# Antibody Fv variants against a Pseudomonas NIPSNAP protein

The target is a Pseudomonas NIPSNAP protein, or possibly one domain of it: MITCHVRYIIDPHQINAFERYSRSWIPVVTRMGGQHHGYFLPAEGANNVAYCLFSFSSLADYEQYRQEAAVDPECVRLVEEASELKFIMSYERTFFRPLLA

Starting Fv, numbered sequentially along each chain: VH: QVQLVQSGAEVKKPGASVKVSCKASGYNIIFSAMNWMRQAPGQGLEWMGWINKYFEATTYADKFQGRVTFTLDTSISTAYMELSRLRSDDTAVYYCARINFYLRMRGALDIWGQGTLVTVSS VL: DVVMTQSPLSLPVTLGQPASISCRSSQSVPERDGKSLFHWYLQKPGQSPQLLIYEASSRFSGVPDRFSGSGSGTDFTLKISRVEAEDVGVYYCMQFQVKSLTFGQGTKLEIK

This is the structural model for those sequences.
């Protein structure tokens, strides 16, 4: 099991656009074999930081997901829209070995 | 208004390399896979692979693995296919084509370049 | 690897008559949302291929209604109800998978 953590720097004036984008990605990751753990949006403190967590059985399965996303019309449309509206200013992916109770 | 325009015909000797360009207009090539195909004289279409810059994903068909390289120059909206160690049976028309973005046409190649004839002769 | 086998490979047809082209896949063609990832292309003489039918049965924009597609799983069919002179060319079936796209050998349609 491998967990992908994504830290987003987002435009605080476009939180609603980021929410719509995020809601669309949850079922996409699931149908491509992942387990989505949700998005975490700004609440208190920094107004421009969000997180997302999702897992795959292995890094090989994550790579397969990337390959599938690269030729999936919905994924391509989502990332193109985010680029046009510029609500994601930067992001960082980090992969963790989960330790769960 | 969406177009793919390819570079002109080339004549090469065996053992050389060829680099075919495919310039896109009317859409952003970063987000969609660009596919490459070829068609030898009098023969059918043969898929060579695809590249998607945004997802940093590339797939080469097994037949071409190790001889073909796909690249993108996003500053000029141009995709490239380079085929090395050319042989006479690499003589073909080479095509670029994009994956369709609409959900209902998943995996369809809706826009094709005009083709580039590459002739390999001694 | 998936093999797409077209039949016939050569199809001479009298103007105004129907035509039928079959395509058989060596493996079941993948589906998404109940739609086969299977498409038909027409390459007219001297031109690039153009999309004709997508997802087995849906006509692409600008394609006349005399063209129809059907099938699922391993067996697919393209039909032309009344062949016209502009229908001359080579017809290709294609299946889509993430790591491979596979074309059939082509069916050359000619007016006899």
């Amino acid at each position: 099991m491998i967990t992908c953590h994504v830290r987003y720097i987002i435009d605080p004036h476009q939180i609603n656009a980021f929410e719509r984008y995020s809601r669309s990605w949850i079922p996409v990751v699931t149908r491509m074999g992942g387990q989505h753990h949700g998005y975490f949006l700004p609440a208190e403190g920094a107004n421009n930081v969000a997180y997302c967590l999702f897992s795959f059985s292995s890094l090989a399965d994550y790579e397969q997901y990337r390959q599938e996303a690269a030729v999936d019309p919905e994924c391509v449309r989502l990332v193109e829209e985010a680029s046009e509206l510029k609500f994601i200013m930067s992001y960082e992916r980090t992969f963790f070995r989960p330790l769960l109770a | 208004q969406v177009q793919l325009v390819q570079s002109g015909a080339e004549v090469k000797k065996p053992g050389a390399s060829v680099k075919v360009s495919c310039k896109a207009s009317g859409y952003n090539i970063i987000f969609s896979a660009m596919n490459w195909m070829r068609q030898a004289p009098g023969q059918g279409l043969e898929w060579m692979g695809w590249i998607n810059k945004y997802f940093e994903a590339t797939t080469y068909a097994d037949k071409f693995q190790g001889r073909v390289t796909f690249t993108l120059d996003t500053s000029i909206s141009t995709a490239y296919m380079e085929l090395s160690r050319l042989r006479s049976d690499d003589t073909a028309v080479y095509y670029c084509a994009r994956i369709n973005f609409y959900l209902r046409m998943r995996g369809a190649l809706d826009i094709w370049g005009q083709g580039t004839l590459v002739t390999v002769s001694s | 690897d998936v093999v797409m086998t077209q039949s016939p490979l050569s199809l001479p047809v009298t103007l105004g008559q129907p035509a039928s082209i079959s395509c058989r896949s060596s493996q079941s063609v993948p589906e998404r949302d109940g739609k086969s990832l299977f498409h038909w292309y027409l390459q007219k003489p001297g031109q690039s291929p153009q999309l004709l039918i997508y997802e087995a049965s849906s006509r692409f924009s600008g394609v006349p209604d005399r063209f129809s597609g059907s099938g699922s799983g391993t067996d697919f069919t393209l039909k032309i109800s009344r062949v016209e002179a502009e229908d001359v060319g080579v017809y290709y079936c294609m299946q889509f998978q993430v790591k491979s796209l596979t074309f059939g050998q082509g069916t050359k349609l000619e007016i006899k």

All structures and binding effects here are computed predictions, with no experimental check.

## Light F96->V

Light F96, in CDR-L3, rests against target V71. With valine there, the variant ranks lower than the start. No reliable pose emerges, so the new contacts are unknown, but valine may be too short to reach target V71.

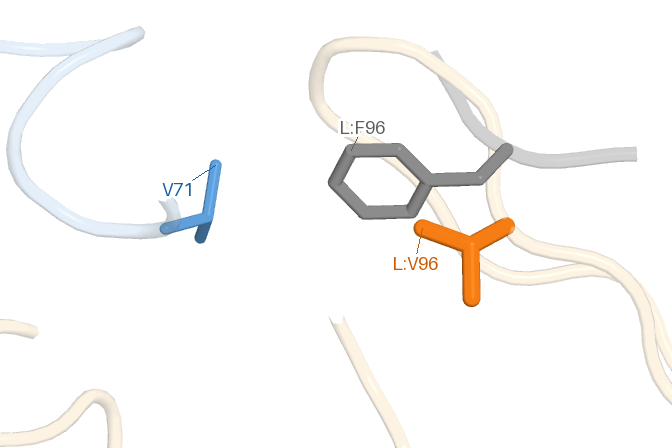
Light F96->V beside target V71, with the old side chain gray, the new one orange and target residues blue. The close-ups each come from a single predicted structure, whose polar contacts are dashed; a bond that most other predictions lack is treated as absent in the text.

## Light R32->E

Light R32, in CDR-L1, forms a salt bridge with target D72 but sits near the positive target R31. Predicted affinity increases, making this the best design so far.

The glutamate lies against target P73. Heavy E56 gains a backbone hydrogen bond to target R66, while heavy L103 loses target E74. Relief of charge repulsion may outweigh the lost salt bridge in this setting.

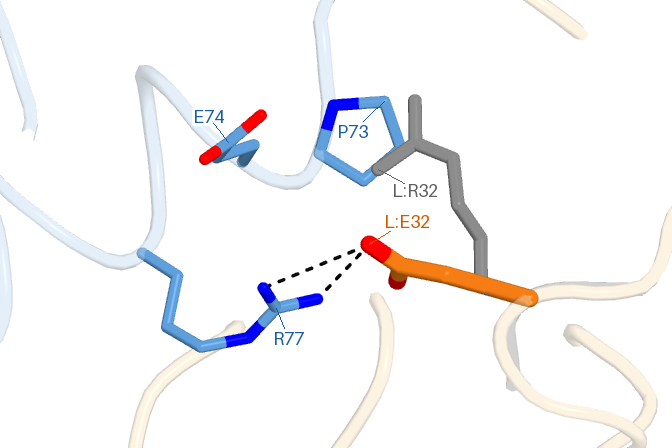
Light R32->E near target P73, E74 and R77, with the old binder superimposed on the new pose.

## Heavy F55->E + Y102->N

Heavy F55, in CDR-H2, nestles among target W25, A69, A70, C75, V76 and V79. Heavy Y102, in CDR-H3, touches target E81 and E84 and makes a backbone hydrogen bond to E80.

The modelled interface deteriorates sharply, and both swaps are dropped. There is no dependable pose, though burying a charge in that hydrophobic pocket is a plausible cost.

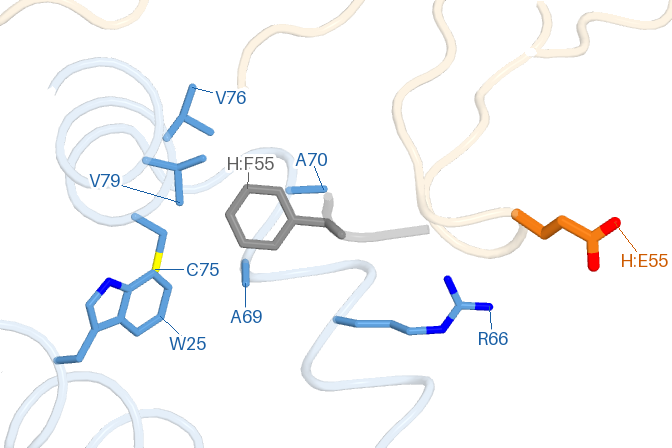
Heavy F55->E, overlaid on the earlier pose, among target W25, A69, A70, C75 and V79.

## Heavy S32->Y + I99->L

Heavy S32 in CDR-H1 and I99 in CDR-H3 each only graze target E80. The variant ranks higher, and both swaps carry forward.

The tyrosine meets target V76 and E80, hydrogen bonding to the latter. The leucine reaches target V71, and heavy F101 trades target E80 for V71. Better coverage of the valines and the added hydrogen bond probably help, though neither swap is tested alone.

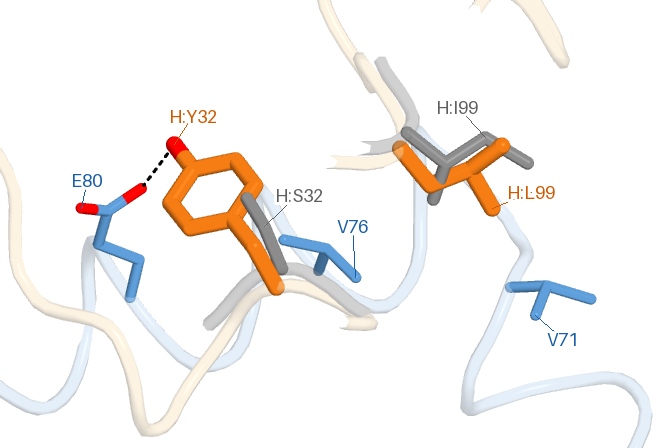
Heavy S32->Y + I99->L with target V71, V76 and E80, the old binder aligned to the new pose.

## Heavy F55->N + L99->S

Heavy F55 now contacts target A69, A70, C75 and V79, and heavy L99 covers target V71. Predicted affinity decreases steeply, so the best design so far stands. The binding geometry is uncertain, but two smaller polar side chains would likely match these nonpolar surfaces poorly.

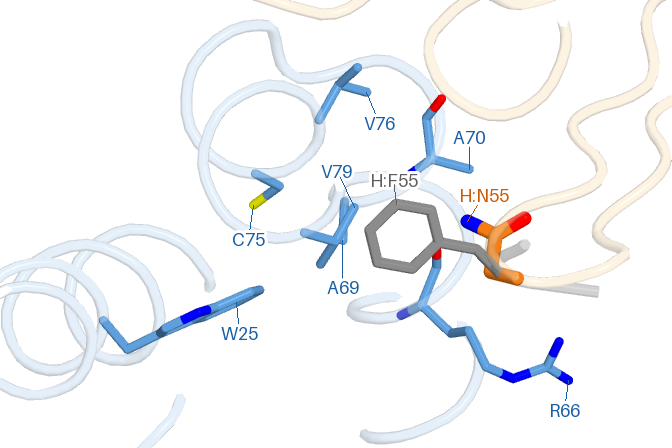
Heavy F55->N, placed on the earlier pose, with target W25, A69, A70, C75 and V79.

## Heavy Y32->N + Y54->V

Heavy Y32 engages target V76 and E80, while heavy Y54, in CDR-H2, leans on target V79. The pair is expected to reduce affinity and is set aside.

The asparagine holds no consistent contact. The valine still reaches target V79, and heavy F55 picks up target V76. Losing the heavy Y32 contacts is the simplest explanation, although the smaller valine may contribute.

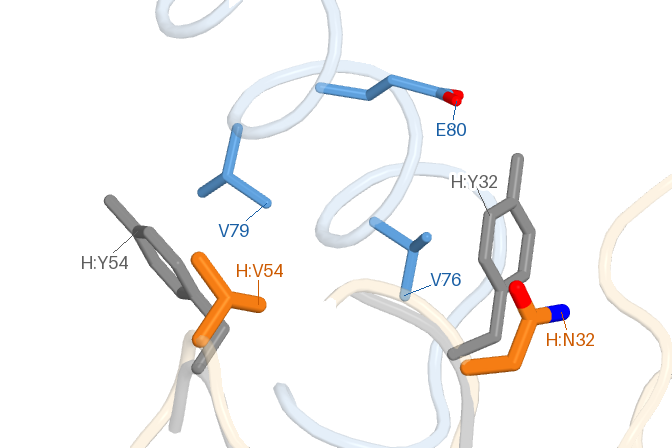
Heavy Y32->N + Y54->V facing target V76, V79 and E80.

## Heavy F101->A + Y102->D

Heavy F101 spans target V71, D72, P73 and V76, whereas heavy Y102 now has no stable partner. The modelled interface improves, and both swaps are kept.

The alanine retains only target V76, the aspartate brushes target P73, and heavy L103 settles against that proline. The contacts do not readily explain the gain; perhaps a less bulky CDR-H3 seats more comfortably.

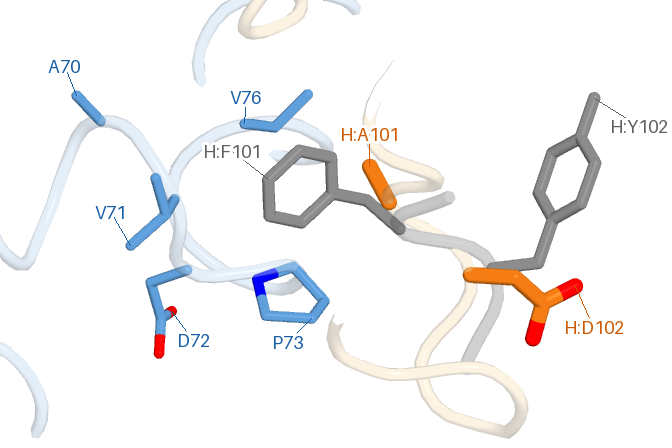
Heavy F101->A + Y102->D alongside target A70, V71, D72, P73 and V76.

## Heavy F31->T + Y32->N

Heavy F31, in CDR-H1, lies across target V79, E80 and S83, and heavy Y32 covers target V76 and E80. This variant ranks lower and is discarded.

The threonine loses target S83. The asparagine keeps a hydrogen bond to target E80 but none of the packing, which suggests that aromatic coverage of this helix matters beyond the polar link.

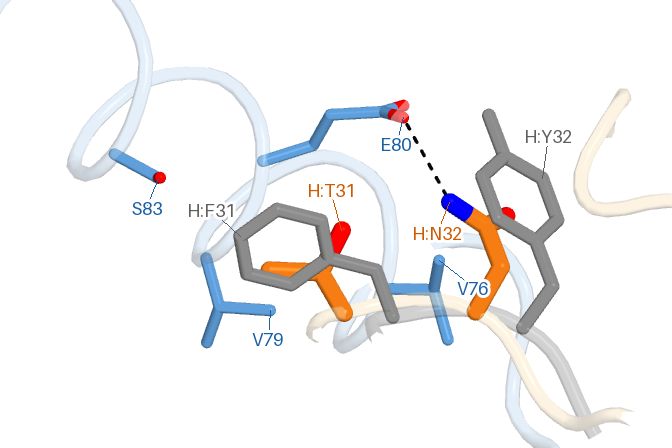
Heavy F31->T + Y32->N with target V76, V79, E80 and S83.

## Heavy F55->V + T59->Y

Heavy F55 occupies the pocket formed by target W25, A69, A70, C75 and V79. Heavy T59, also in CDR-H2, hydrogen bonds to target Q67.

A large decrease in predicted affinity rules the pair out. Without a trustworthy pose, the reasons are guesses: valine may underfill the pocket, and tyrosine may disrupt the hydrogen bond.

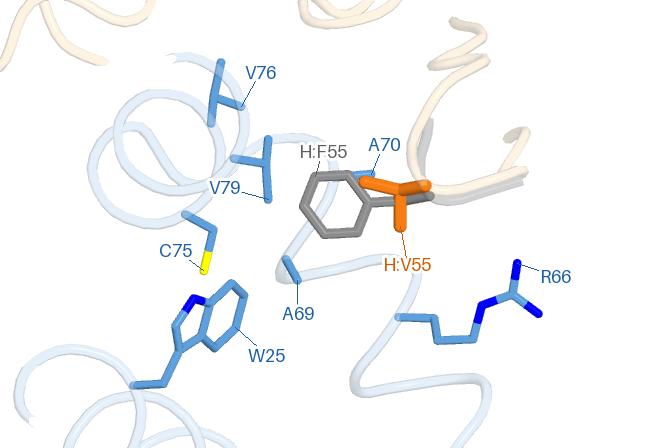
Heavy F55->V with target W25, R66, A69, A70, C75 and V79.

## Heavy A33->F + F55->Y

Heavy A33, in CDR-H1, makes glancing contact with target A70 and V71, and heavy F55 sits in its pocket. The variant ranks far lower, and neither swap stays. It cannot be placed with confidence, but enlarging both side chains could crowd the area around target A70.

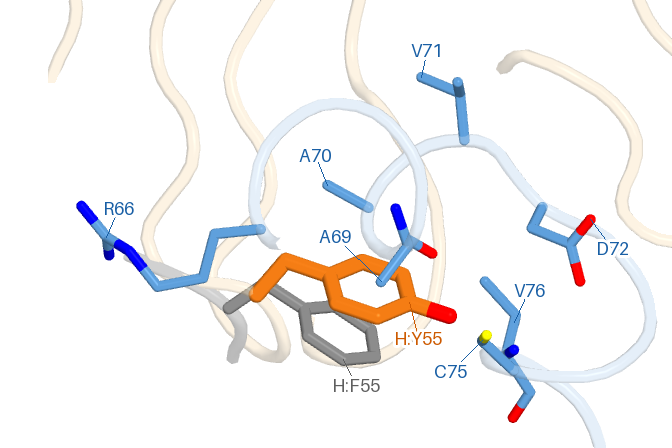
Heavy F55->Y, mapped onto the earlier pose, near target R66, A69, A70, V71 and C75.

## Heavy F55->Y

This swap adds just a hydroxyl to the ring touching target W25, A69, A70, C75 and V79. The modelled interface deteriorates, so phenylalanine remains.

Tyrosine preserves most contacts, including the backbone hydrogen bond to target R66, but replaces packing on target C75 with a hydrogen bond to its backbone. That bond may not repay the cost of burying the hydroxyl. The larger loss in the previous variant suggests that heavy A33->F adds its own penalty.

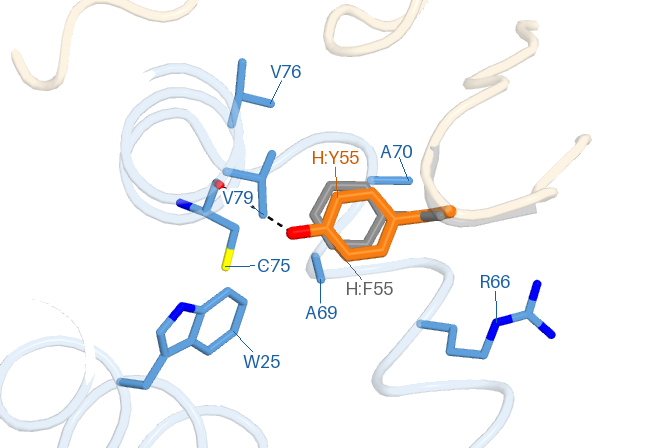
Heavy F55->Y among target W25, R66, A69, A70, C75 and V79.

## Heavy A101->F + light V98->I

Heavy A101 touches target V76, and light V98, in CDR-L3, sits against target Q67, E68 and V71. The combination is expected to reduce affinity greatly and is not kept.

Both new residues have the same partners as before, so the contacts leave the loss unexplained. Extra bulk at either site could strain a close fit.

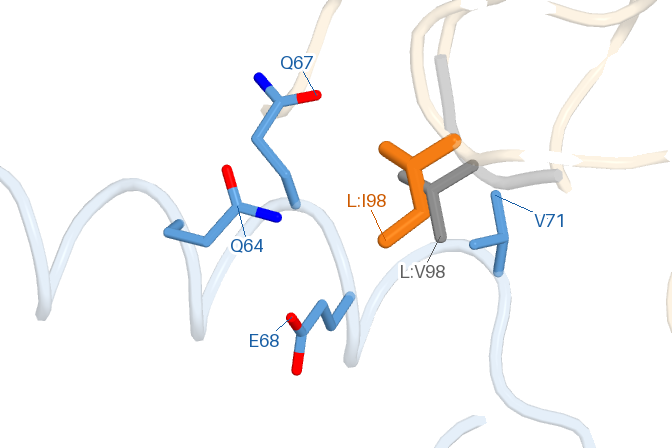
Light V98->I beside target Q64, Q67, E68 and V71.

## Light F96->R

Light F96 still covers target V71. Arginine ranks far below the best design so far and is dropped.

It hardly reaches target V71, and the binder shifts. Heavy Y54 finds target Y21, Y91 and R93, but heavy Y32, heavy L103 and light V98 lose target V76, P73 and Q67, respectively. A charge facing the hydrophobic valine probably unsettles the original arrangement.

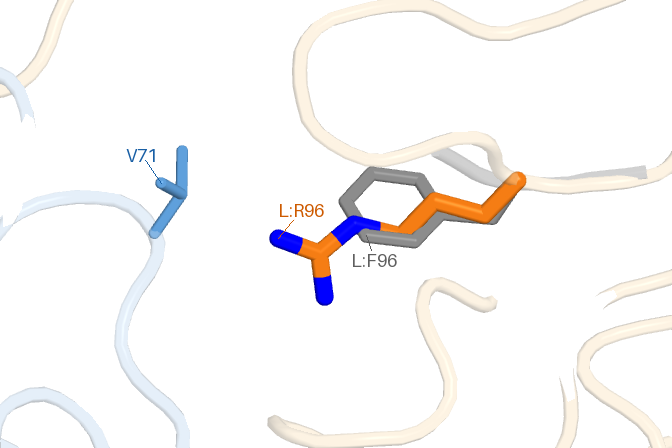
Light F96->R at target V71, with the old binder fitted to the new pose.

## Heavy Y54->E + light F96->W

Heavy Y54 contacts target V79, and light F96 contacts target V71. The modelled interface deteriorates severely, so both original residues stay.

Those contacts persist, and heavy F55 even adds packing against target R66, leaving no obvious cause. Glutamate may be unwelcome beside a valine, or tryptophan may be too large.

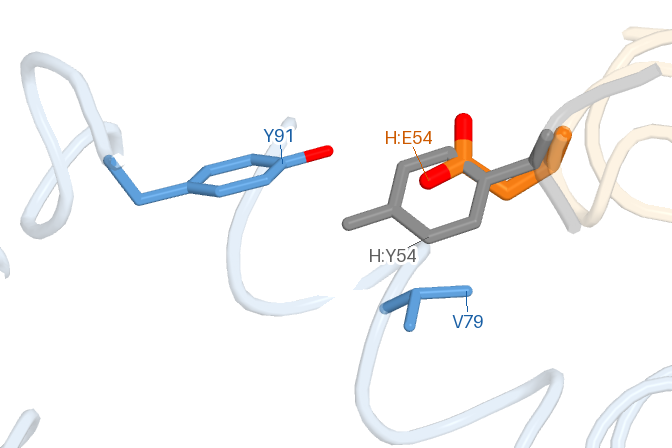
Heavy Y54->E near target V79 and Y91.

## Heavy L103->V + light E32->R

Heavy L103, in CDR-H3, lies on target P73 and E74, while light E32 no longer holds a lasting contact. Predicted affinity increases, and this becomes the best design so far.

The valine keeps both contacts. The restored arginine forms salt bridges with target D72 and E74 and touches target R31 despite their shared charge. Heavy R106 also gains a bridge to target E74, and light K99 meets target Q67.

Removing this arginine helped earlier, so its value seems to depend on context. The slimmer CDR-H3 may give better access to the acidic patch, but the two swaps cannot be credited separately.

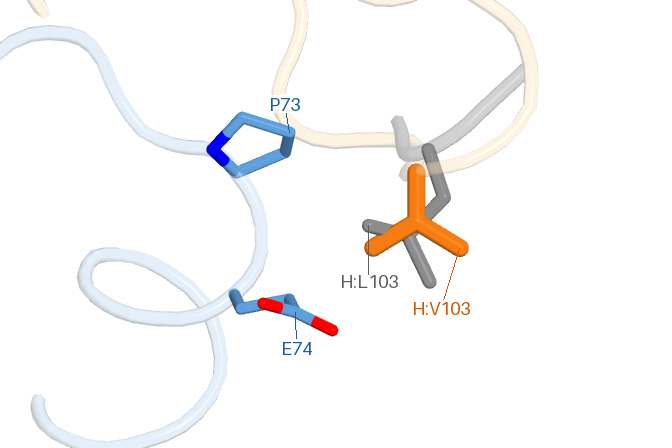
Heavy L103->V against target P73 and E74.

## Heavy Y54->L + N100->Y

Heavy Y54 rests on target V79, and heavy N100, in CDR-H3, just skims target P73. The variant ranks much lower and is set aside.

The leucine keeps target V79, but the new tyrosine finds no steady partner. Heavy V103 loses target P73 and E74, and heavy R106 loses its bridge to target E74, although light K99 gains a hydrogen bond to target Q64. The added ring may displace CDR-H3, and the leucine could carry a cost too.

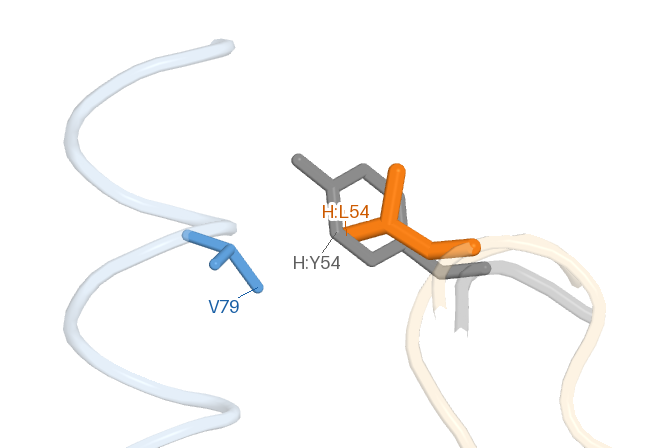
Heavy Y54->L next to target V79.

## The final design and what the predictions favor

The best design overall ranks far higher than the start. It carries heavy S32->Y + I99->L + F101->A + Y102->D + L103->V, with the light chain back at its starting sequence.

Final Fv: VH: QVQLVQSGAEVKKPGASVKVSCKASGYNIIFYAMNWMRQAPGQGLEWMGWINKYFEATTYADKFQGRVTFTLDTSISTAYMELSRLRSDDTAVYYCARLNADVRMRGALDIWGQGTLVTVSS VL: DVVMTQSPLSLPVTLGQPASISCRSSQSVPERDGKSLFHWYLQKPGQSPQLLIYEASSRFSGVPDRFSGSGSGTDFTLKISRVEAEDVGVYYCMQFQVKSLTFGQGTKLEIK

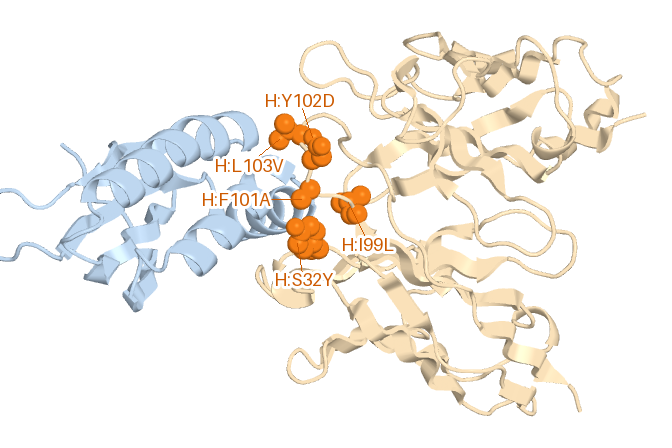
The final complex, with the target pale blue, the binder pale orange and side chains that differ from the start as orange spheres.

The predictions favor fitted hydrophobic contacts on the target's helices: phenylalanine at heavy 55 in the pocket around target A69, A70, C75 and V79, and phenylalanine at light 96 on target V71. Heavy W50, heavy L99 and light V98 also surround that valine. Aromatics at heavy 31, 32 and 54 appear to suit the target stretch from V76 to S83, though that evidence comes from paired swaps.

Polar contacts complete the modelled interface. Heavy N52 hydrogen bonds to the backbone of target A70, and heavy T59 to target Q67. Compact residues at heavy 101 to 103 are favored, alongside light R32 and heavy R106 pairing with target D72 and E74.

The predictions argue against polar or charged groups at heavy 55, a small or charged residue at light 96 and, less certainly, added bulk at heavy 33, 100 and 101 or light 98.